The target, Immunity protein 35 from Burkholderiaceae: MELTAEQAKEVAQRTITKAGWEGVDAVVVDKYTQEFDVGWVFYYQSARFLETGEFGLSLVGNAPIFVSRVGGYSAFISYLRPVVESIEAFRVCGNANA

The starting design, a 75-residue minibinder: SSPRDNETYNALIEGLKYLKKAAEKGASVEELKRLLKNFAKGVAEYIAQGIDFDDPEETRRLIIENAEEVLKELQ

Computed backbone of the complex, before any changes:
């Protein structure tokens, strides 16, 4: 079944919660969401940082999340290479981290 | 494209600079620990490696050195 963008965002949000950022209410930042033919890449941040701008509250090094449009795949992906390389890895290998 | 097009990469660079600057300005051990809690676990563990948090001067020194090391590798 093909996901909608809203369903994919829900997957990303559950993944963030499961990852267990202690004491931090992390939320997807919609304006940074990237859409591709095969899925979406979601970025997320501390809600408190977004509200206050106080950089000491900012999450740092938090890997973005790829959610596939079909097939039920999701993963944290590297922020140390261009996102398009992770997308291509998923297209070729079925693994965004390949 | 380069890693610089990734929002997480950009935030990592800025976060490391912020942490290093806080230590250079004499931030307390408590403040440095608080800042580190917002780092992804692997990054935080690397930066905190070998630190005796009961020694504020050593804590600040090692945080500066370790953050600078990561920044050099990324840039």
């Amino acid at each position: 079944m093909e996901l909608t963008a809203e369903q994919a965002k829900e997957v990303a949000q559950r993944t963030i919660t499961k990852a267990g950022w202690e004491g931090v209410d992390a939320v997807v930042v919609d304006k940074y969401t990237q859409e591709f033919d095969v899925g979406w890449v979601f970025y997320y941040q501390s809600a408190r940082f977004l509200e206050t701008g106080e950089f000491g509250l900012s999450l740092v090094g938090n890997a973005p999340i790829f959610v596939s449009r079909v097939g039920g795949y999701s993963a944290f992906i590297s922020y140390l290479r261009p996102v398009v390389e992770s997308i291509e890895a998923f297209r070729v290998c079925g693994n965004a981290n390949a | 494209s380069s890693p610089r097009d990734n929002e997480t990469y950009n935030a990592l660079i800025e976060g490391l600079k912020y942490l290093k600057k806080a230590a250079e300005k004499g931030a307390s051990v408590e403040e440095l620990k608080r800042l580190l809690k917002n780092f992804a676990k692997g990054v935080a563990e690397y930066i905190a490696q070998g630190i005796d948090f009961d020694d504020p001067e050593e804590t600040r020194r090692l945080i500066i050195e370790n953050a600078e090391e990561v920044l050099k590798e990324l840039q």

The site centres on a target loop running from S58 to P64. Around it lie the target's aromatic Y32, Y43 and F55, and another loop from Y79 to P82. The binder meets this surface with its N-terminal loop, its first helix, and the end of its second helix, where N38 and the following loop's A40 form backbone hydrogen bonds with target V60.

All structures and outcomes here are computed predictions, with no binding measurements behind them. Each round makes one or more swaps in the parent, the best design so far.

## Round 1: N6D

What happens when N6D puts a negative charge in the binder's N-terminal loop?

Result: The swap is predicted to weaken binding, so the parent stays. Binder N6 rests against target Y43 and Y79, whereas the variant cannot be placed reliably. Aspartate has nearly the same shape, which suggests a problem with its charge or its missing hydrogen-bond donor.

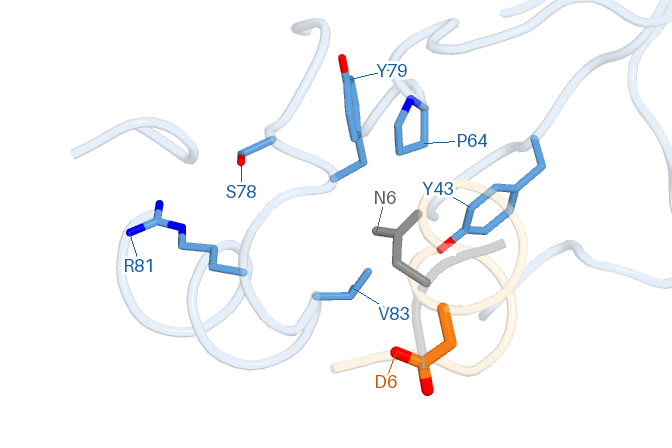
N6D overlaid on the parent's pose near target Y43 and Y79, with the old side chain gray, the new one orange and target residues blue. These views use one predicted model apiece and draw its polar contacts as dashes; a bond that most other predictions lack is treated as absent in the text.

## Round 2: T8N/Y9R

How does the first helix respond to T8N/Y9R?

Result: The pair is expected to hurt and is dropped. Binder T8 nestles among target G61, N62, P64 and Y79, hydrogen bonding to the N62 backbone, while binder Y9 only grazes the target. The variant's position is uncertain. Disturbing the closely surrounded threonine seems the likelier cause, though the swaps are not separated.

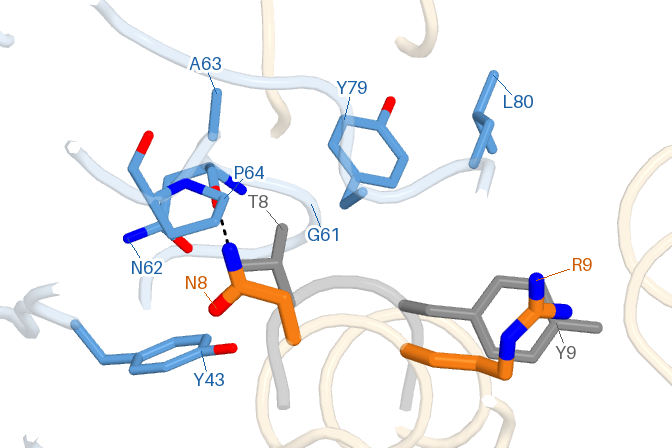
T8N/Y9R beside target N62, P64, Y79 and L80.

## Round 3: Y18V/F39E

What if Y18V/F39E replaces two of the binder's aromatic rings?

Result: Weaker binding is predicted, and both rings stay. In the parent, first-helix Y18 lies against target F55 and G56, and loop residue F39 covers target V60. No dependable arrangement emerges for the variant. Valine may lack the reach, and glutamate is probably a poor partner for a nonpolar side chain.

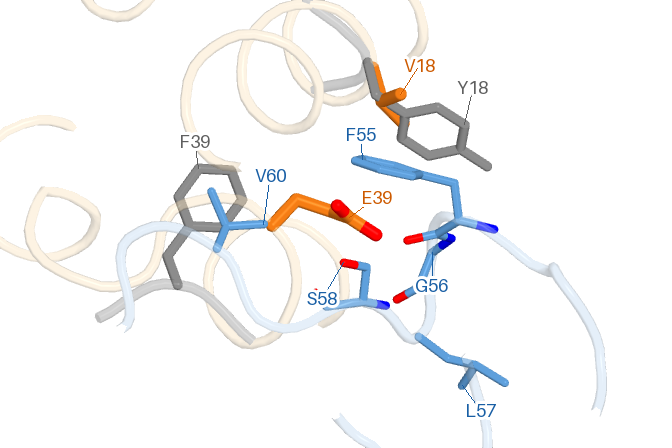
Y18V/F39E overlaid on the parent's pose, with target F55, G56 and V60.

## Round 4: P3I

Does P3I, exchanging proline for a branched hydrocarbon in the N-terminal loop, help or hurt?

Result: It is predicted to strengthen binding greatly, and the variant becomes the parent. Proline touched only target L80, while isoleucine also reaches R81 and P82. Binder D5 gains contact with target P82 and backbone hydrogen bonds to Q34 and Y43, although binder L12, E14 and N38 give up some contact. The likely benefit is a loop that fits more closely against the target.

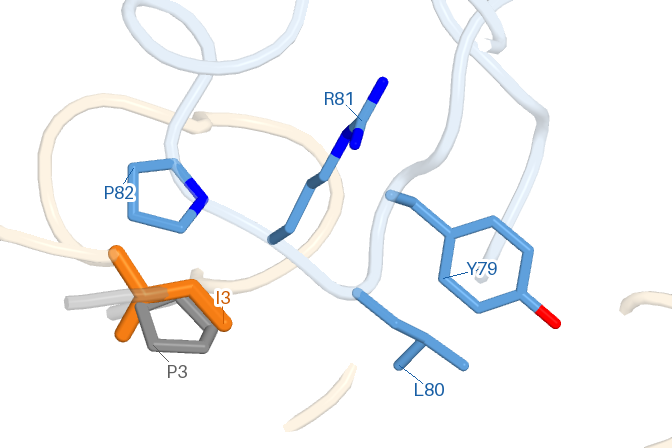
P3I next to target L80, R81 and P82.

## Round 5: N6E/T8P

With I3 in place, what does N6E/T8P do?

Result: This pair is expected to hurt badly and is discarded. The parent's N6 now hydrogen bonds to the backbone of target S78 and R81, and its T8 to that of N62. The variant finds no convincing fit. Neither new side chain can donate such bonds, and proline may also distort the first helix.

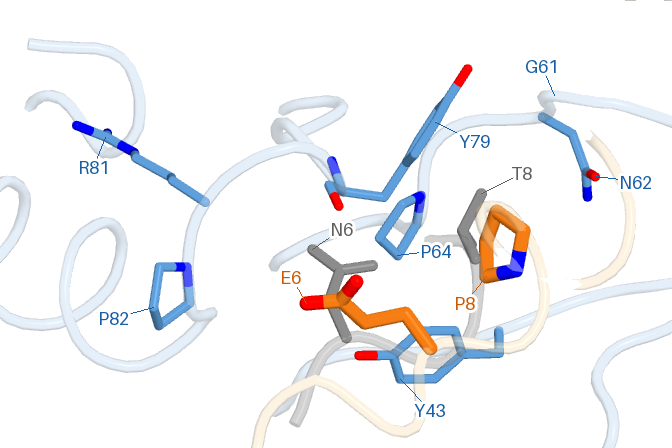
N6E/T8P among target Y43, N62, Y79 and R81.

## Round 6: N38L/A40V

Suppose N38L/A40V adds nonpolar bulk where the second helix ends: what follows?

Result: Predicted binding weakens sharply, leaving the parent unchanged. Binder N38 and A40 pair with the backbone of target V60, and N38 also bonds to the G56 backbone. The new contacts cannot be read with confidence. Leucine gives up a polar group, and valine may crowd target G61, so either could be responsible.

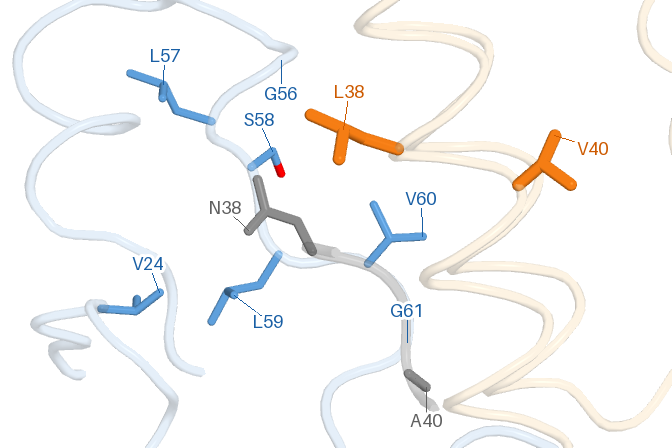
N38L/A40V overlaid on the parent's pose along target G56 to G61.

## Round 7: T8L/N38T

What comes of T8L/N38T, which enlarges one binder side chain and shortens another?

Result: The swaps are predicted to weaken binding greatly, and neither is kept. They alter residues that hydrogen bond to the target backbone at N62 and G56, and the variant has no reliable placement. Leucine may be too large and nonpolar for position 8, while threonine at 38 may fall short of its partners.

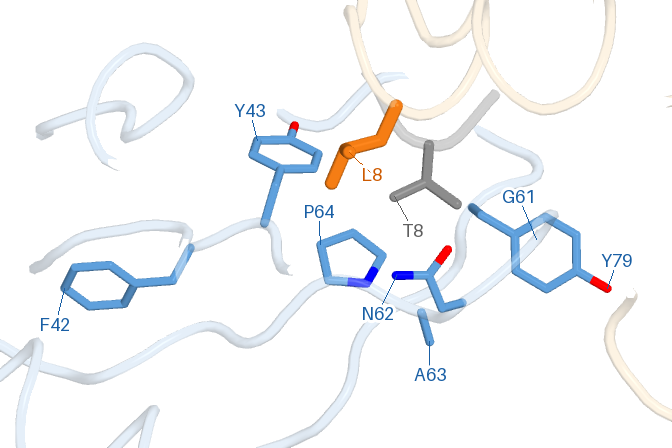
T8L overlaid on the parent's pose near target N62, P64 and Y79.

## Round 8: T8W

How does T8W fare as a single swap?

Result: On its own it is expected to hurt severely, so threonine stays. Binder T8 fits among target Y43, G61, N62, P64 and Y79, but with tryptophan the complex becomes uncertain. Here the effect belongs to position 8 alone. Despite its aromatic neighbours, this niche appears to need a small side chain that can bond to the target backbone.

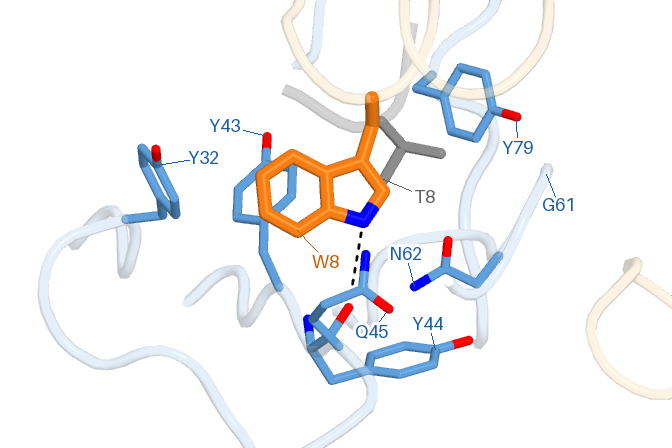
T8W with target Y32, Y43, N62 and Y79.

## Round 9: S1E/F39W

What about S1E/F39W, with an acid at the binder's tip and a larger ring at position 39?

Result: Much weaker binding is predicted, and the parent stands. Binder S1 touches target P82, and binder F39 leans on target V60. With no trustworthy model of the variant complex, the contacts cannot tell us which swap matters.

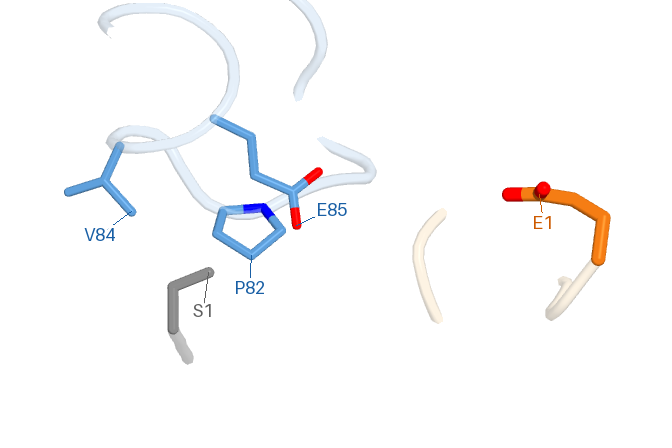
S1E overlaid on the parent's pose near target P82, V84 and E85.

## Round 10: S1L/Y18R

Which way does S1L/Y18R move the design?

Result: It is expected to hurt a great deal and is set aside. The parent's S1 meets target P82 and its Y18 meets target F55, while the variant's placement is unresolved. Losing the aromatic pairing would fit round 3 too, but both rounds include a second swap.

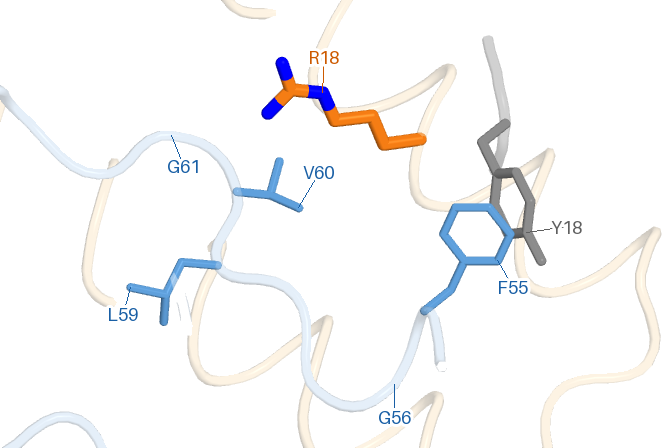
Y18R beside target F55 and G56.

## Round 11: A11M/N38R

What happens when A11M/N38R lengthens a side chain on each of the first two helices?

Result: The pair is predicted to strengthen binding, and both swaps join the parent. Binder A11 scarcely reached target V60, whereas M11 settles against F55. Binder R38 keeps the backbone pairing with target V60 and lies along G56, L57 and S58, though the hydrogen bond to G56 goes. Flexible methionine suits an aromatic face, and arginine can follow a surface, so either or both may contribute.

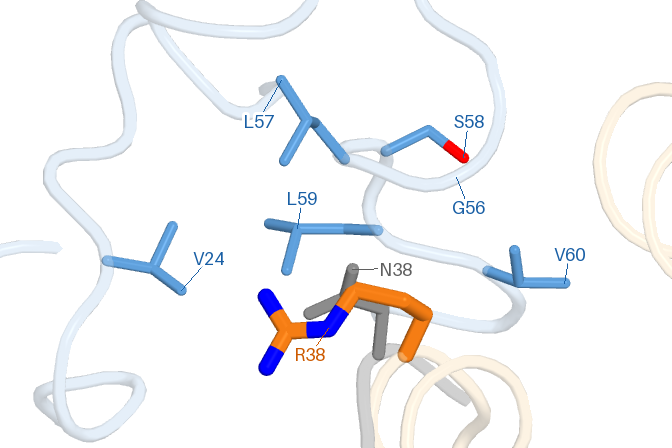
N38R alongside target G56, L57, S58 and V60.

## Round 12: E7Y/E14R

And if E7Y/E14R replaces two glutamates on the first helix?

Result: This is expected to help, and both swaps are carried forward. Like the glutamate, binder Y7 contacts target Y32 and Y43, but it trades a backbone hydrogen bond to Y43 for a bond to Q45. Binder R14 rests on target F55, which E14 only brushed. Elsewhere, binder N6 gains a bond to target Y43 and binder L12 regains G61, while D5 loses its round 4 contacts. Better coverage of the target's aromatic rings plausibly explains the shared gain.

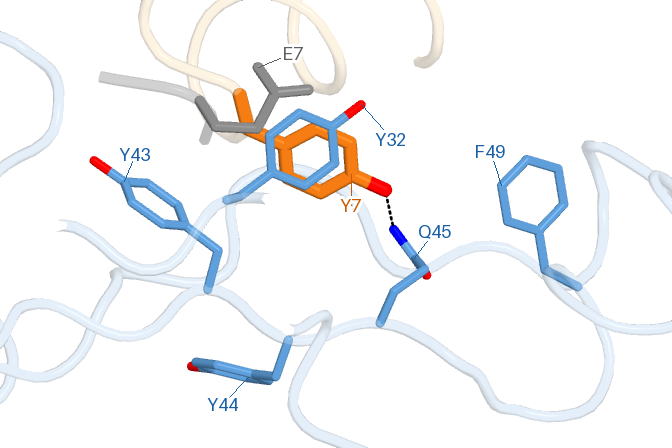
E7Y among target Y32, Y43 and Q45.

## Round 13: L12P/F39W

How does this parent take L12P/F39W?

Result: Predicted binding falls steeply, and the pair is dropped. Binder L12 spans target V60, G61 and Y79, with binder F39 also on V60. The variant cannot be positioned with any certainty. Proline probably disrupts the helix while removing leucine's packing, and tryptophan may add to the cost.

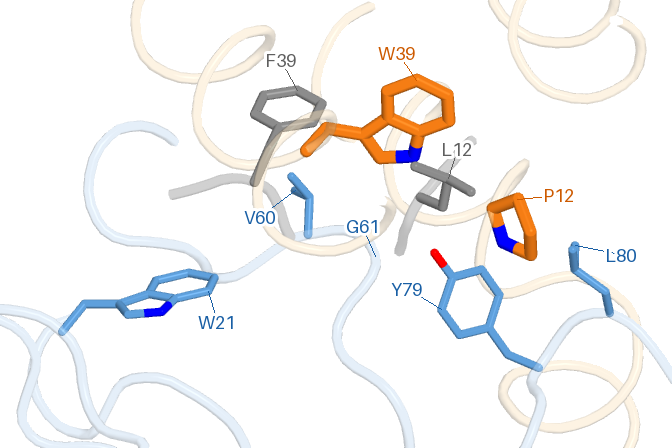
L12P/F39W around target V60, G61 and Y79.

## Round 14: F39W/A40F

What do two adjacent large rings, F39W/A40F, do in the binder's loop?

Result: They are predicted to weaken binding substantially and are not kept. Both positions retain their contacts with target V60 and G61 respectively, and binder R38 gains a bond to the target L57 backbone. However, binder L12 loses target V60 and G61, and binder I3 loses P82. The extra bulk may hold the rest of the binder away.

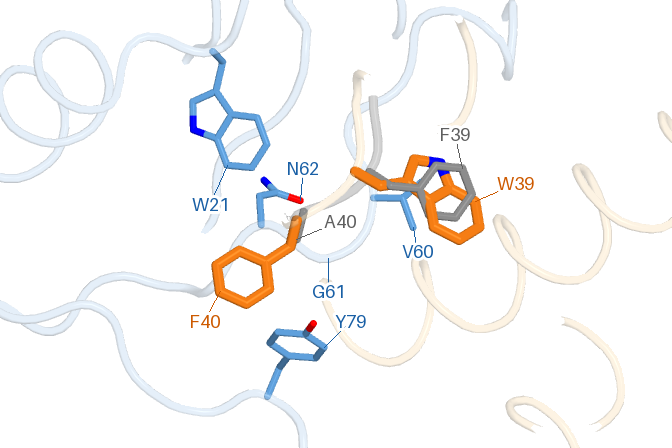
F39W/A40F near target W21, V60 and G61.

## Round 15: T8W/Y9L

Does tryptophan at position 8 behave differently in this parent, as part of T8W/Y9L?

Result: Again it is expected to hurt badly, and the parent is retained. Binder W8 contacts target Y32, Y43 and Y79, abandoning G61, P64 and the hydrogen bond to N62. Binder L9 meets target Y79, but I3 loses target R81 and P82, and N6 its bond to target Y43. The large ring seems unable to occupy threonine's niche.

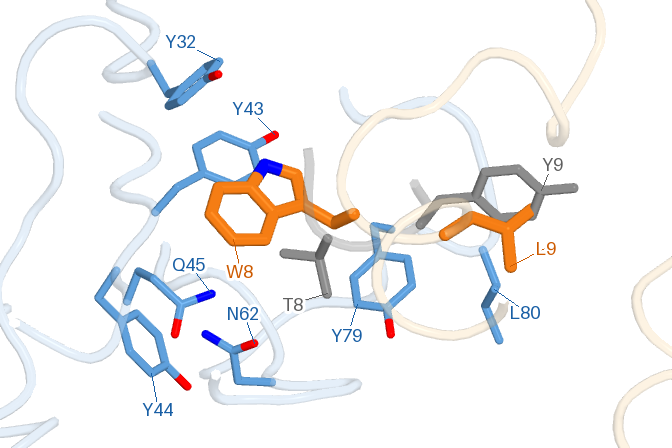
T8W/Y9L with target Y32, Y43, N62 and Y79.

## Round 16: S1T/L12I

What should we expect from two conservative swaps, S1T/L12I?

Result: Binding is predicted to weaken greatly, so neither stays. Binder T1 remains at the fringe, and I12 keeps leucine's partners, target V60, G61 and Y79. Yet binder I3 loses target R81 and P82, and binder R38 loses V24. The local contacts do not explain so large an effect, though isoleucine's different branching might shift the helix.

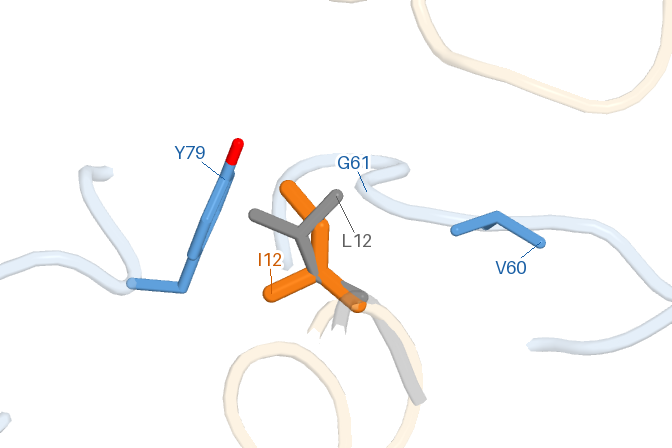
L12I against target V60, G61 and Y79.

## Round 17: T8M/R14F

How does a more hydrophobic first helix, through T8M/R14F, compare?

Result: The change is expected to hurt heavily and is discarded. In the parent, T8 bonds to target N62 and R14 covers target F55, but the variant yields no clear binding arrangement. Earlier rounds point to the loss of threonine, without clearing phenylalanine.

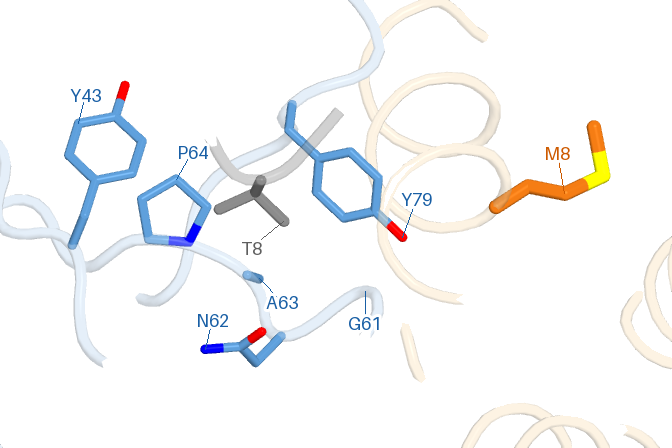
T8M overlaid on the parent's pose near target N62, P64 and Y79.

## Round 18: F39K

What does F39K alone do to the binder's loop?

Result: It is predicted to weaken binding sharply, so phenylalanine stays. Lysine leaves target V60 and hydrogen bonds to the backbones of F55, G56 and S58, as well as the S58 side chain. Binder N6, L12 and Y18 also lose interactions. The new polar bonds apparently cannot replace nonpolar cover over V60.

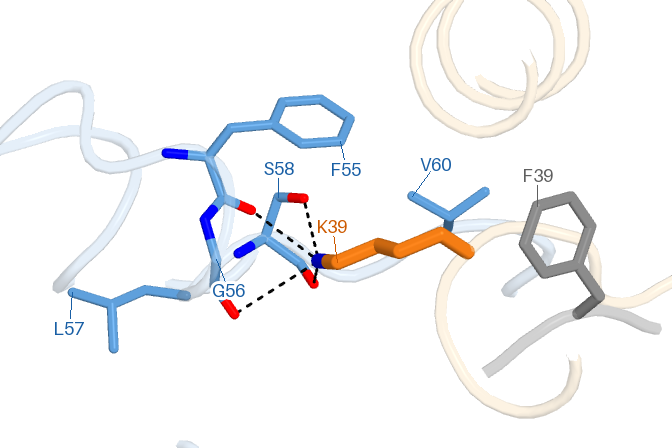
F39K near target F55, G56, S58 and V60, with the parent overlaid on the variant's pose.

## What this target wants

The best design overall comes from round 12. It carries P3I/E7Y/A11M/E14R/N38R and is predicted to bind far better than the start.

Its sequence: SSIRDNYTYNMLIRGLKYLKKAAEKGASVEELKRLLKRFAKGVAEYIAQGIDFDDPEETRRLIIENAEEVLKELQ

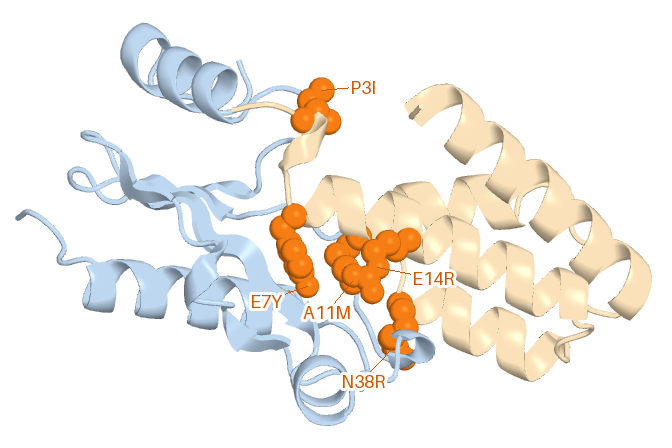
The whole final complex, with the target pale blue, the binder pale orange and side chains that differ from the start as orange spheres.

At the centre, the predictions favor a close fit to the target's V60 to P64 loop. Binder T8 supplies a small side chain that hydrogen bonds to the target N62 backbone. Binder L12 and F39 give nonpolar cover to target V60, while R38 and a small A40 pair with its backbone.

Around that centre, they favor a branched hydrophobic residue at binder position 3, against target L80 to P82, and a neutral amide at position 6. The target's aromatic rings suit broad or long partners: binder Y7 beside Y32 and Y43, and binder M11, R14 and Y18 around F55. Among the retained swaps, only P3I is tested alone.

The predictions argue against an acid at binder position 6, bulk at 8 and charge at 39. Paired swaps also caution against proline in the first helix, losing the ring at 18, and enlarging 39 or 40. Above all, they favor adding contacts at the edges while preserving the fit at the centre.